User: The surface to be covered is a patch of helices and loops on a multidrug transporter, possibly just one domain of it. What suits a 64-residue minibinder to this patch?

Target: MNKLLVHIITGVENPSRSVLGFLVAKSAIEDGNDVTIFCAGDGVTSLHEITTSEMQGVGLGTLADHLVVLKEKGAKLYASGKSAQARGISKEQLESLGFTPATPNKLVELTFEADRVLIY

Starting binder: HPIEADVVFDYFDVRVRVRRGEKVIPHNLTGINRGSKSDEEVREELRRRAESFVERAIEELRRQ

Model: We can compare each mutant with the baseline, the best design so far. All structures and binding effects here are computed rather than measured. Substitutions are always in the binder, and I mark target residues as such.

User: What about H27S in the third strand, with R56P and E60S in the helix?

Model: The starting binder has no reliable placement, so the old residues' contacts are unknown. The mutant ranks lower and is also unplaced. Proline may disrupt the helix, though its effect is not isolated.

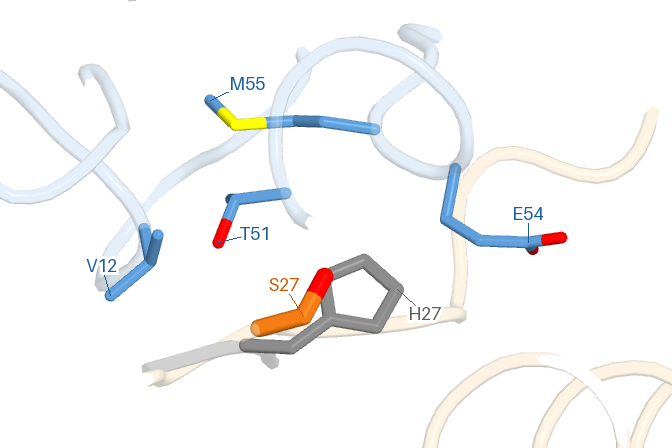
H27S near target Val12, Thr51 and Glu54, with the old side chain gray, the new one orange and target residues blue. Each close-up shows one of several predicted models, with close polar atoms joined by dashes; the discussion ignores those that don't recur across predictions.

User: And K23N and V24H in that strand, with G31L in a loop?

Model: Again the original partners are unknown. The calculation disfavors this set, and offers no dependable interface to explain why.

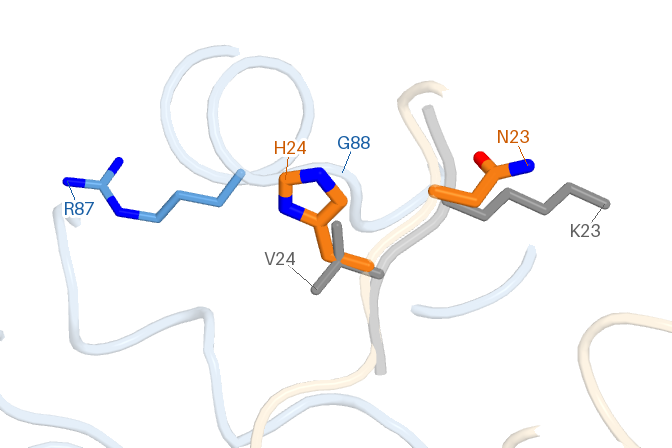
V24H and K23N with target Arg87 and Gly88.

User: How do E4S, P26Y and T30S fare?

Model: These lie in the first strand, third strand and a loop, with no assignable contacts. The predicted effect is negative. Placement stays uncertain, leaving the cause open.

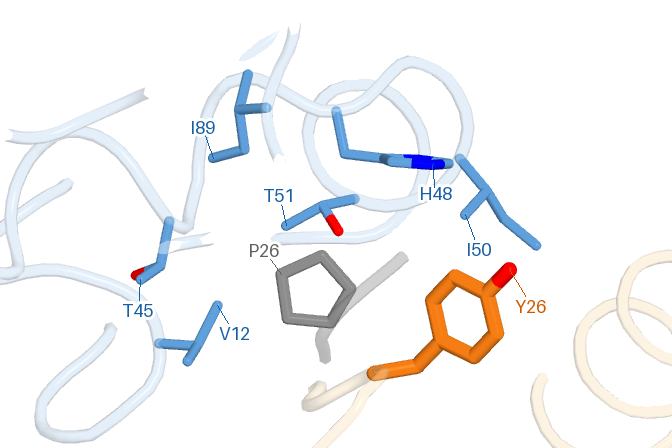
P26Y with target Val12, Thr45 and Thr51.

User: What if only the third strand changes, through I25T and H27N?

Model: Neither Ile25 nor His27 has a known partner. This mutant ranks lower, with no trustworthy geometry to interpret, so the start remains the baseline.

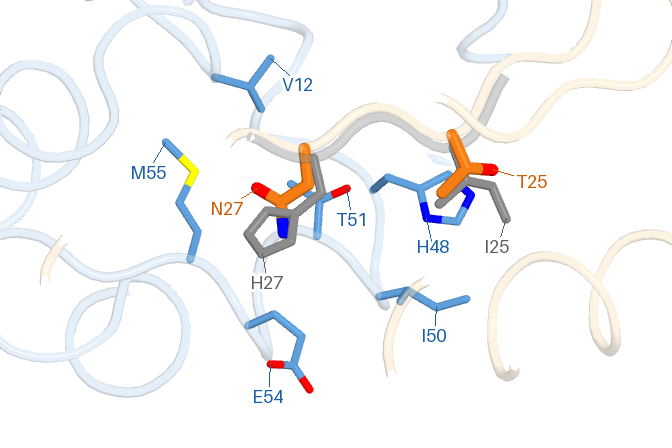
H27N and I25T with target His48, Ile50 and Thr51.

User: What about E22T in a loop, with P26E and H27A in the third strand?

Model: The old contacts are again undefined. The mutant ranks higher and becomes the baseline, now with a well-defined placement. Glu26 rests against target Val12 and makes a backbone hydrogen bond to target Thr51. Ala27 grazes both, and Thr22 brushes target Gly88. Proline lacks a backbone NH, so replacing it may help the strand hydrogen-bond, but no single substitution can take the credit.

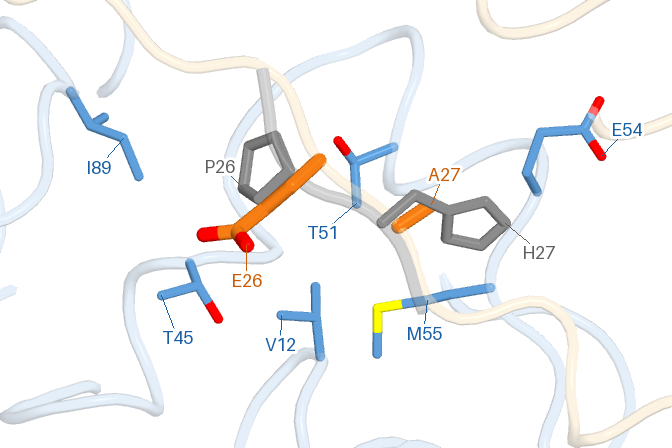
P26E and H27A with target Val12, Thr45 and Thr51.

User: From there, what do I25S, F53W and A57L do?

Model: Strand residue Ile25 lies against target His48 and Ile50. From the helix, Phe53 meets target Ile50 and Glu54, while Ala57 just reaches that isoleucine. The combination is predicted to be very damaging, and reliable docking is lost. Shrinking one hydrophobic side chain and enlarging two plausibly spoils the fit around target Ile50.

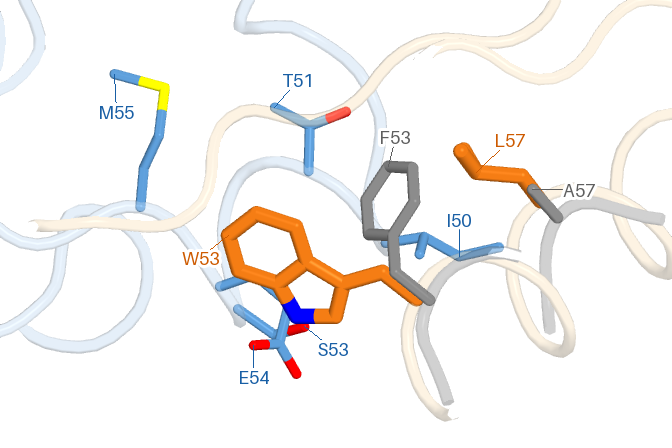
F53W and A57L overlaid on the baseline pose, with target Ile50 and Glu54.

User: And E26T, N33T and Q64Y?

Model: Glu26 engages target Val12 and Thr51, loop residue Asn33 hydrogen-bonds to the backbone of target Gly59, and terminal Gln64 has no lasting partner. The mutant ranks lower, and its position becomes uncertain. Short, branched threonine may reproduce the old contacts poorly.

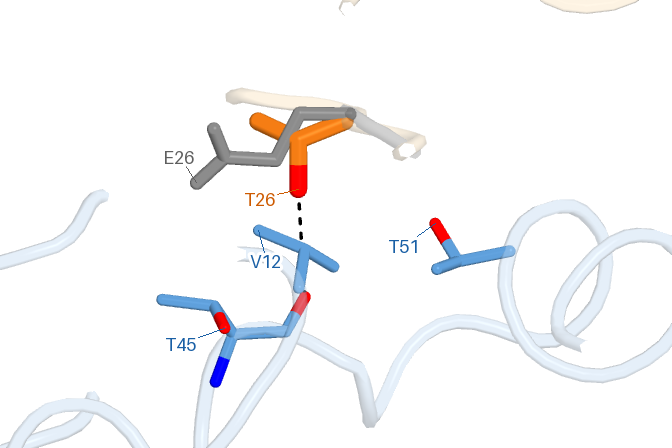
E26T with target Val12, Thr45 and Thr51.

User: What happens with R15K and F53Q?

Model: Arg15, in the second strand, skims target Val12 and Glu13, while Phe53 covers target Ile50 and Glu54. The calculation strongly disfavors the pair and finds no clear docking. Polar glutamine is probably a poor replacement for an aromatic ring beside isoleucine, although R15K may contribute.

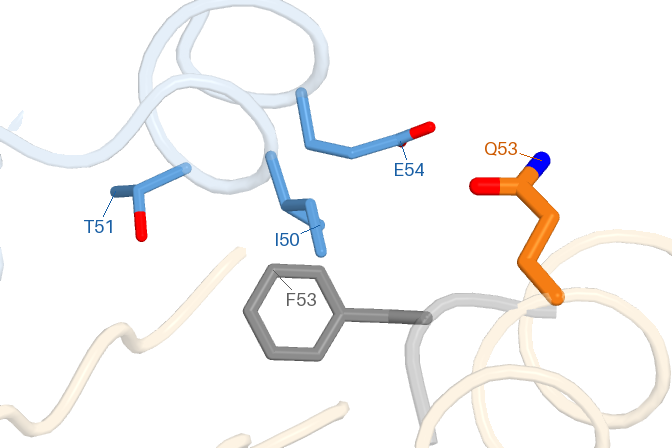
F53Q overlaid on the baseline pose, with target Ile50, Thr51 and Glu54.

User: Suppose R15K comes with R49K and A57D instead?

Model: Arg15 and Ala57 make only light contact, but helix residue Arg49 holds target Glu54 by a salt bridge and a hydrogen bond to its backbone. This ranks far lower, without a credible placement. Lysine may miss arginine's hydrogen-bonding geometry, and aspartate would put a charge near hydrophobic target Ile50.

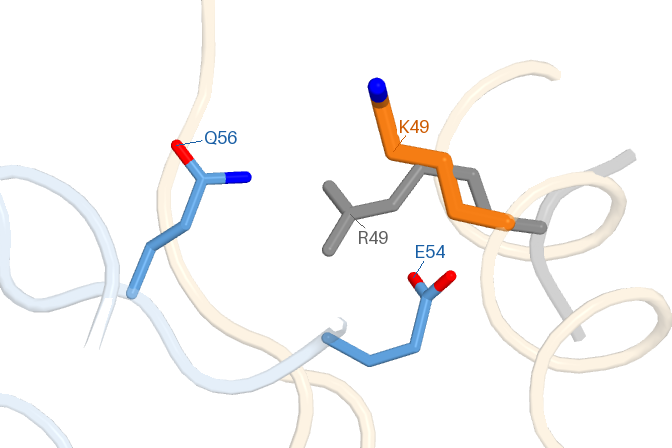
R49K overlaid on the baseline pose, with target Glu54 and Gln56.

User: And R49K with R56Y?

Model: Both arginines form salt bridges with target Glu54, and Arg56 also leans on target Ile50. The predicted effect is strongly negative, and the interface is no longer defined. Removing one positive charge and reshaping the other may weaken pairing with the glutamate.

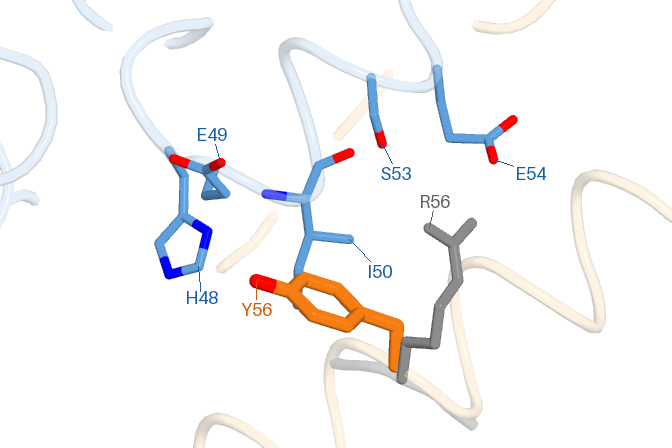
R56Y overlaid on the baseline pose, with target Ile50 and Glu54.

User: What about F53W and A57L, keeping Ile25?

Model: Phe53 and Ala57 both border target Ile50. This mutant also ranks far lower and cannot be placed reliably. The helix pair is therefore damaging in the calculation even without I25S, perhaps through crowding.

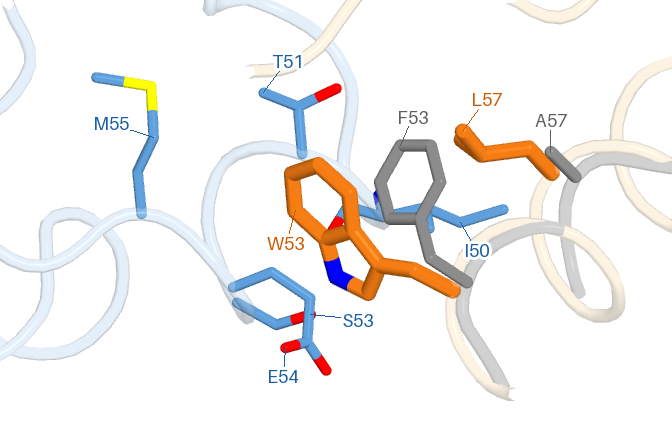
F53W and A57L overlaid on the baseline pose, with target Ile50, Thr51 and Glu54.

User: How do the loop substitutions T30S and N33D compare?

Model: Thr30 has no persistent contact, and Asn33 bonds to the backbone of target Gly59. The calculation favors this mutant, which becomes the baseline. Asp33 keeps that bond, Ser30 brushes target Val58, and Gly31 gains a backbone-to-backbone hydrogen bond with that valine. Arg49 loses its bond to the backbone of target Glu54, but a better-seated loop may outweigh the loss.

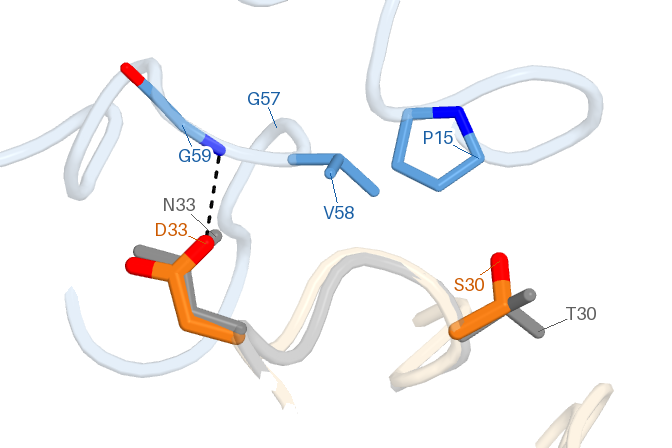
N33D and T30S with target Val58 and Gly59.

User: What do R49T and F53W do on that background?

Model: Arg49 still pairs with target Glu54, and Phe53 sits against target Ile50 and Glu54. The change is predicted to be highly damaging. Trp53 retains those contacts and even hydrogen-bonds to the backbone of target Ile50, but Thr49 scarcely reaches the glutamate, and Arg56 comes off the isoleucine. The lost salt bridge and packing probably cost more than the new bond supplies.

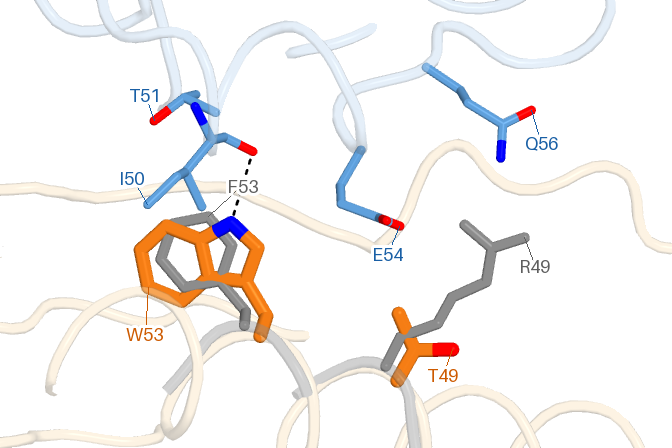
F53W and R49T with target Ile50 and Glu54.

User: And A5V in the first strand, with G31V and I32P in the loop?

Model: Ala5 has no stable target contact, Gly31 bonds to target Val58, and Ile32 grazes target Gln56 and Val58. The predicted effect is positive, so all three carry forward. Pro32 nestles against target Gln56, Gly57 and Val58, Asp33 gains packing with target Val58, and Leu29 with target Glu54. Neither new valine makes steady contact, and Asn28 leaves target Pro15. Proline may stiffen the loop into a complementary shape, offsetting the lost bond at position 31.

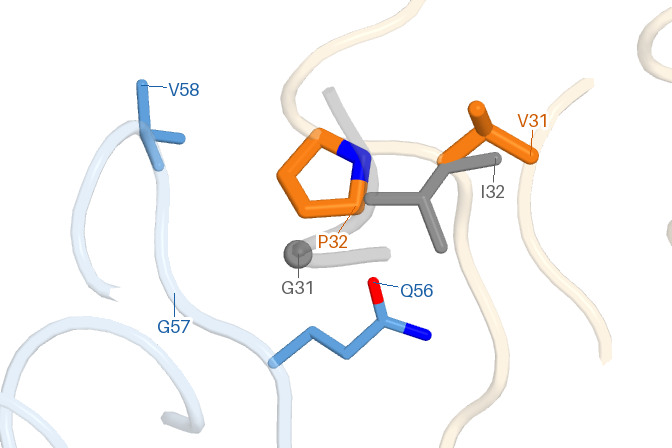
I32P and G31V with target Gln56, Gly57 and Val58.

User: What about A27Y with R56K?

Model: Ala27 lightly meets target Val12, Thr51 and Glu54, and Arg56 lies along target Ile50. This ranks far lower, with no dependable docking. Tyrosine may be too bulky for the space beside the strand, though lysine could share the blame.

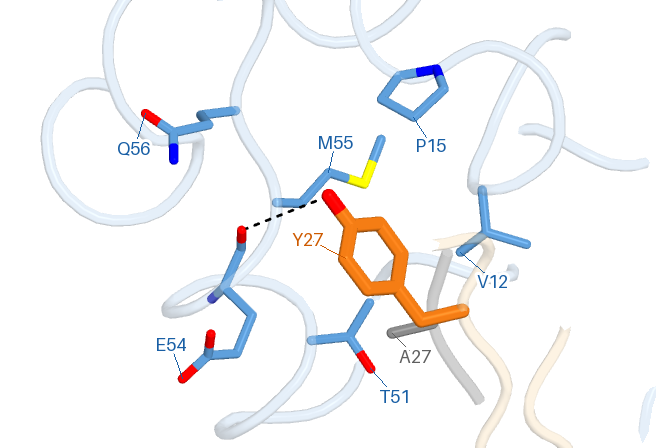
A27Y with target Val12, Thr51 and Glu54.

User: And A27G with D33Y?

Model: Ala27 makes those same light contacts, while Asp33 engages target Val58 and Gly59. The calculation disfavors the pair. Gly27 still skims target Val12 and Thr51, but Tyr33 finds no steady partner and Pro32 loses target Gly57. The loosened loop probably outweighs new packing of Asn28 against target Pro15 and Phe53 against target Thr51.

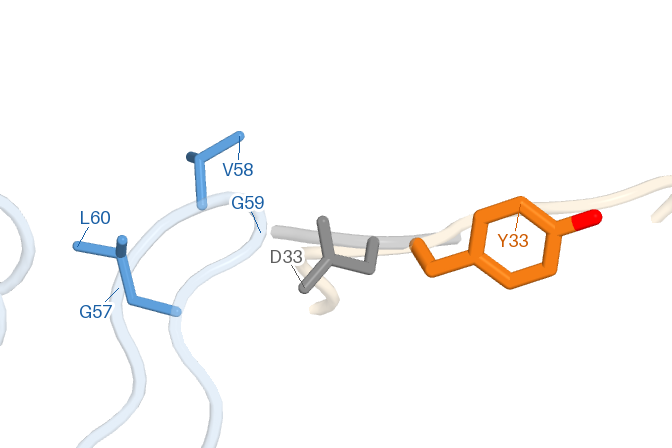
D33Y with target Gly57, Val58 and Gly59.

User: What comes of V16I, R20K, T22N and I58V?

Model: Val16 and Arg20 in the second strand and Ile58 in the helix lack lasting target contacts, while Thr22 brushes target Gly88. The set is predicted to be advantageous and is kept. Asn22 makes the same glancing contact, the others still have none, and Glu60 loses packing against target His48. The contacts do not explain this gain.

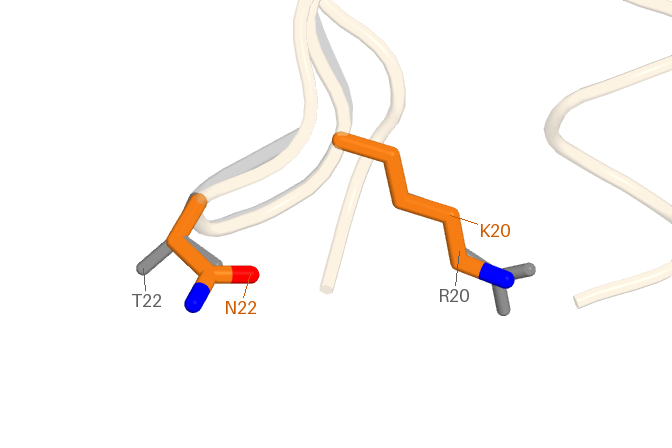
T22N and R20K, with no target residue close enough to draw.

User: Which design is best overall?

Model: That mutant, which ranks far higher than the start and has a confidently predicted interface. It carries A5V, V16I, R20K, E22N, P26E, H27A, T30S, G31V, I32P, N33D and I58V.

Final binder: HPIEVDVVFDYFDVRIRVRKGNKVIEANLSVPDRGSKSDEEVREELRRRAESFVERAVEELRRQ

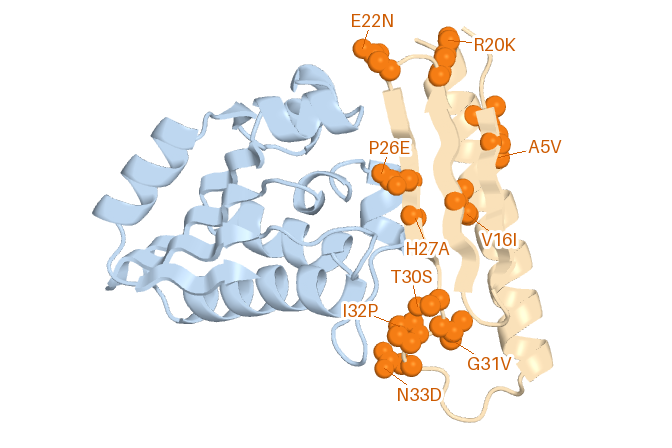
The final complex, with the target pale blue, the binder pale orange and side chains that differ from the start as orange spheres.

User: So what does this target want from a binder?

Model: The predictions favor a strand with its backbone available for hydrogen bonds, from Val24 to target Gly88 and from Glu26 to target Thr51. Glu26 also rests against target Val12 and Thr45, with a small alanine beside it at 27. In the loop, they favor compact Pro32 and hydrogen-bonding Asp33 along target Gln56 to Gly59.

Around target Ile50, they favor nonpolar packing from Ile25 and Phe53, joined by the long side chains of Arg56 and Glu60. Target Glu54 takes a salt bridge from Arg49 and packing from Leu29 and Phe53.

The combinations to avoid, by these predictions, replace Arg49, Phe53 or Arg56, enlarge Ala57, or put tyrosine at 27 or 33. Every mutant changes several residues, so each single-position preference remains an inference.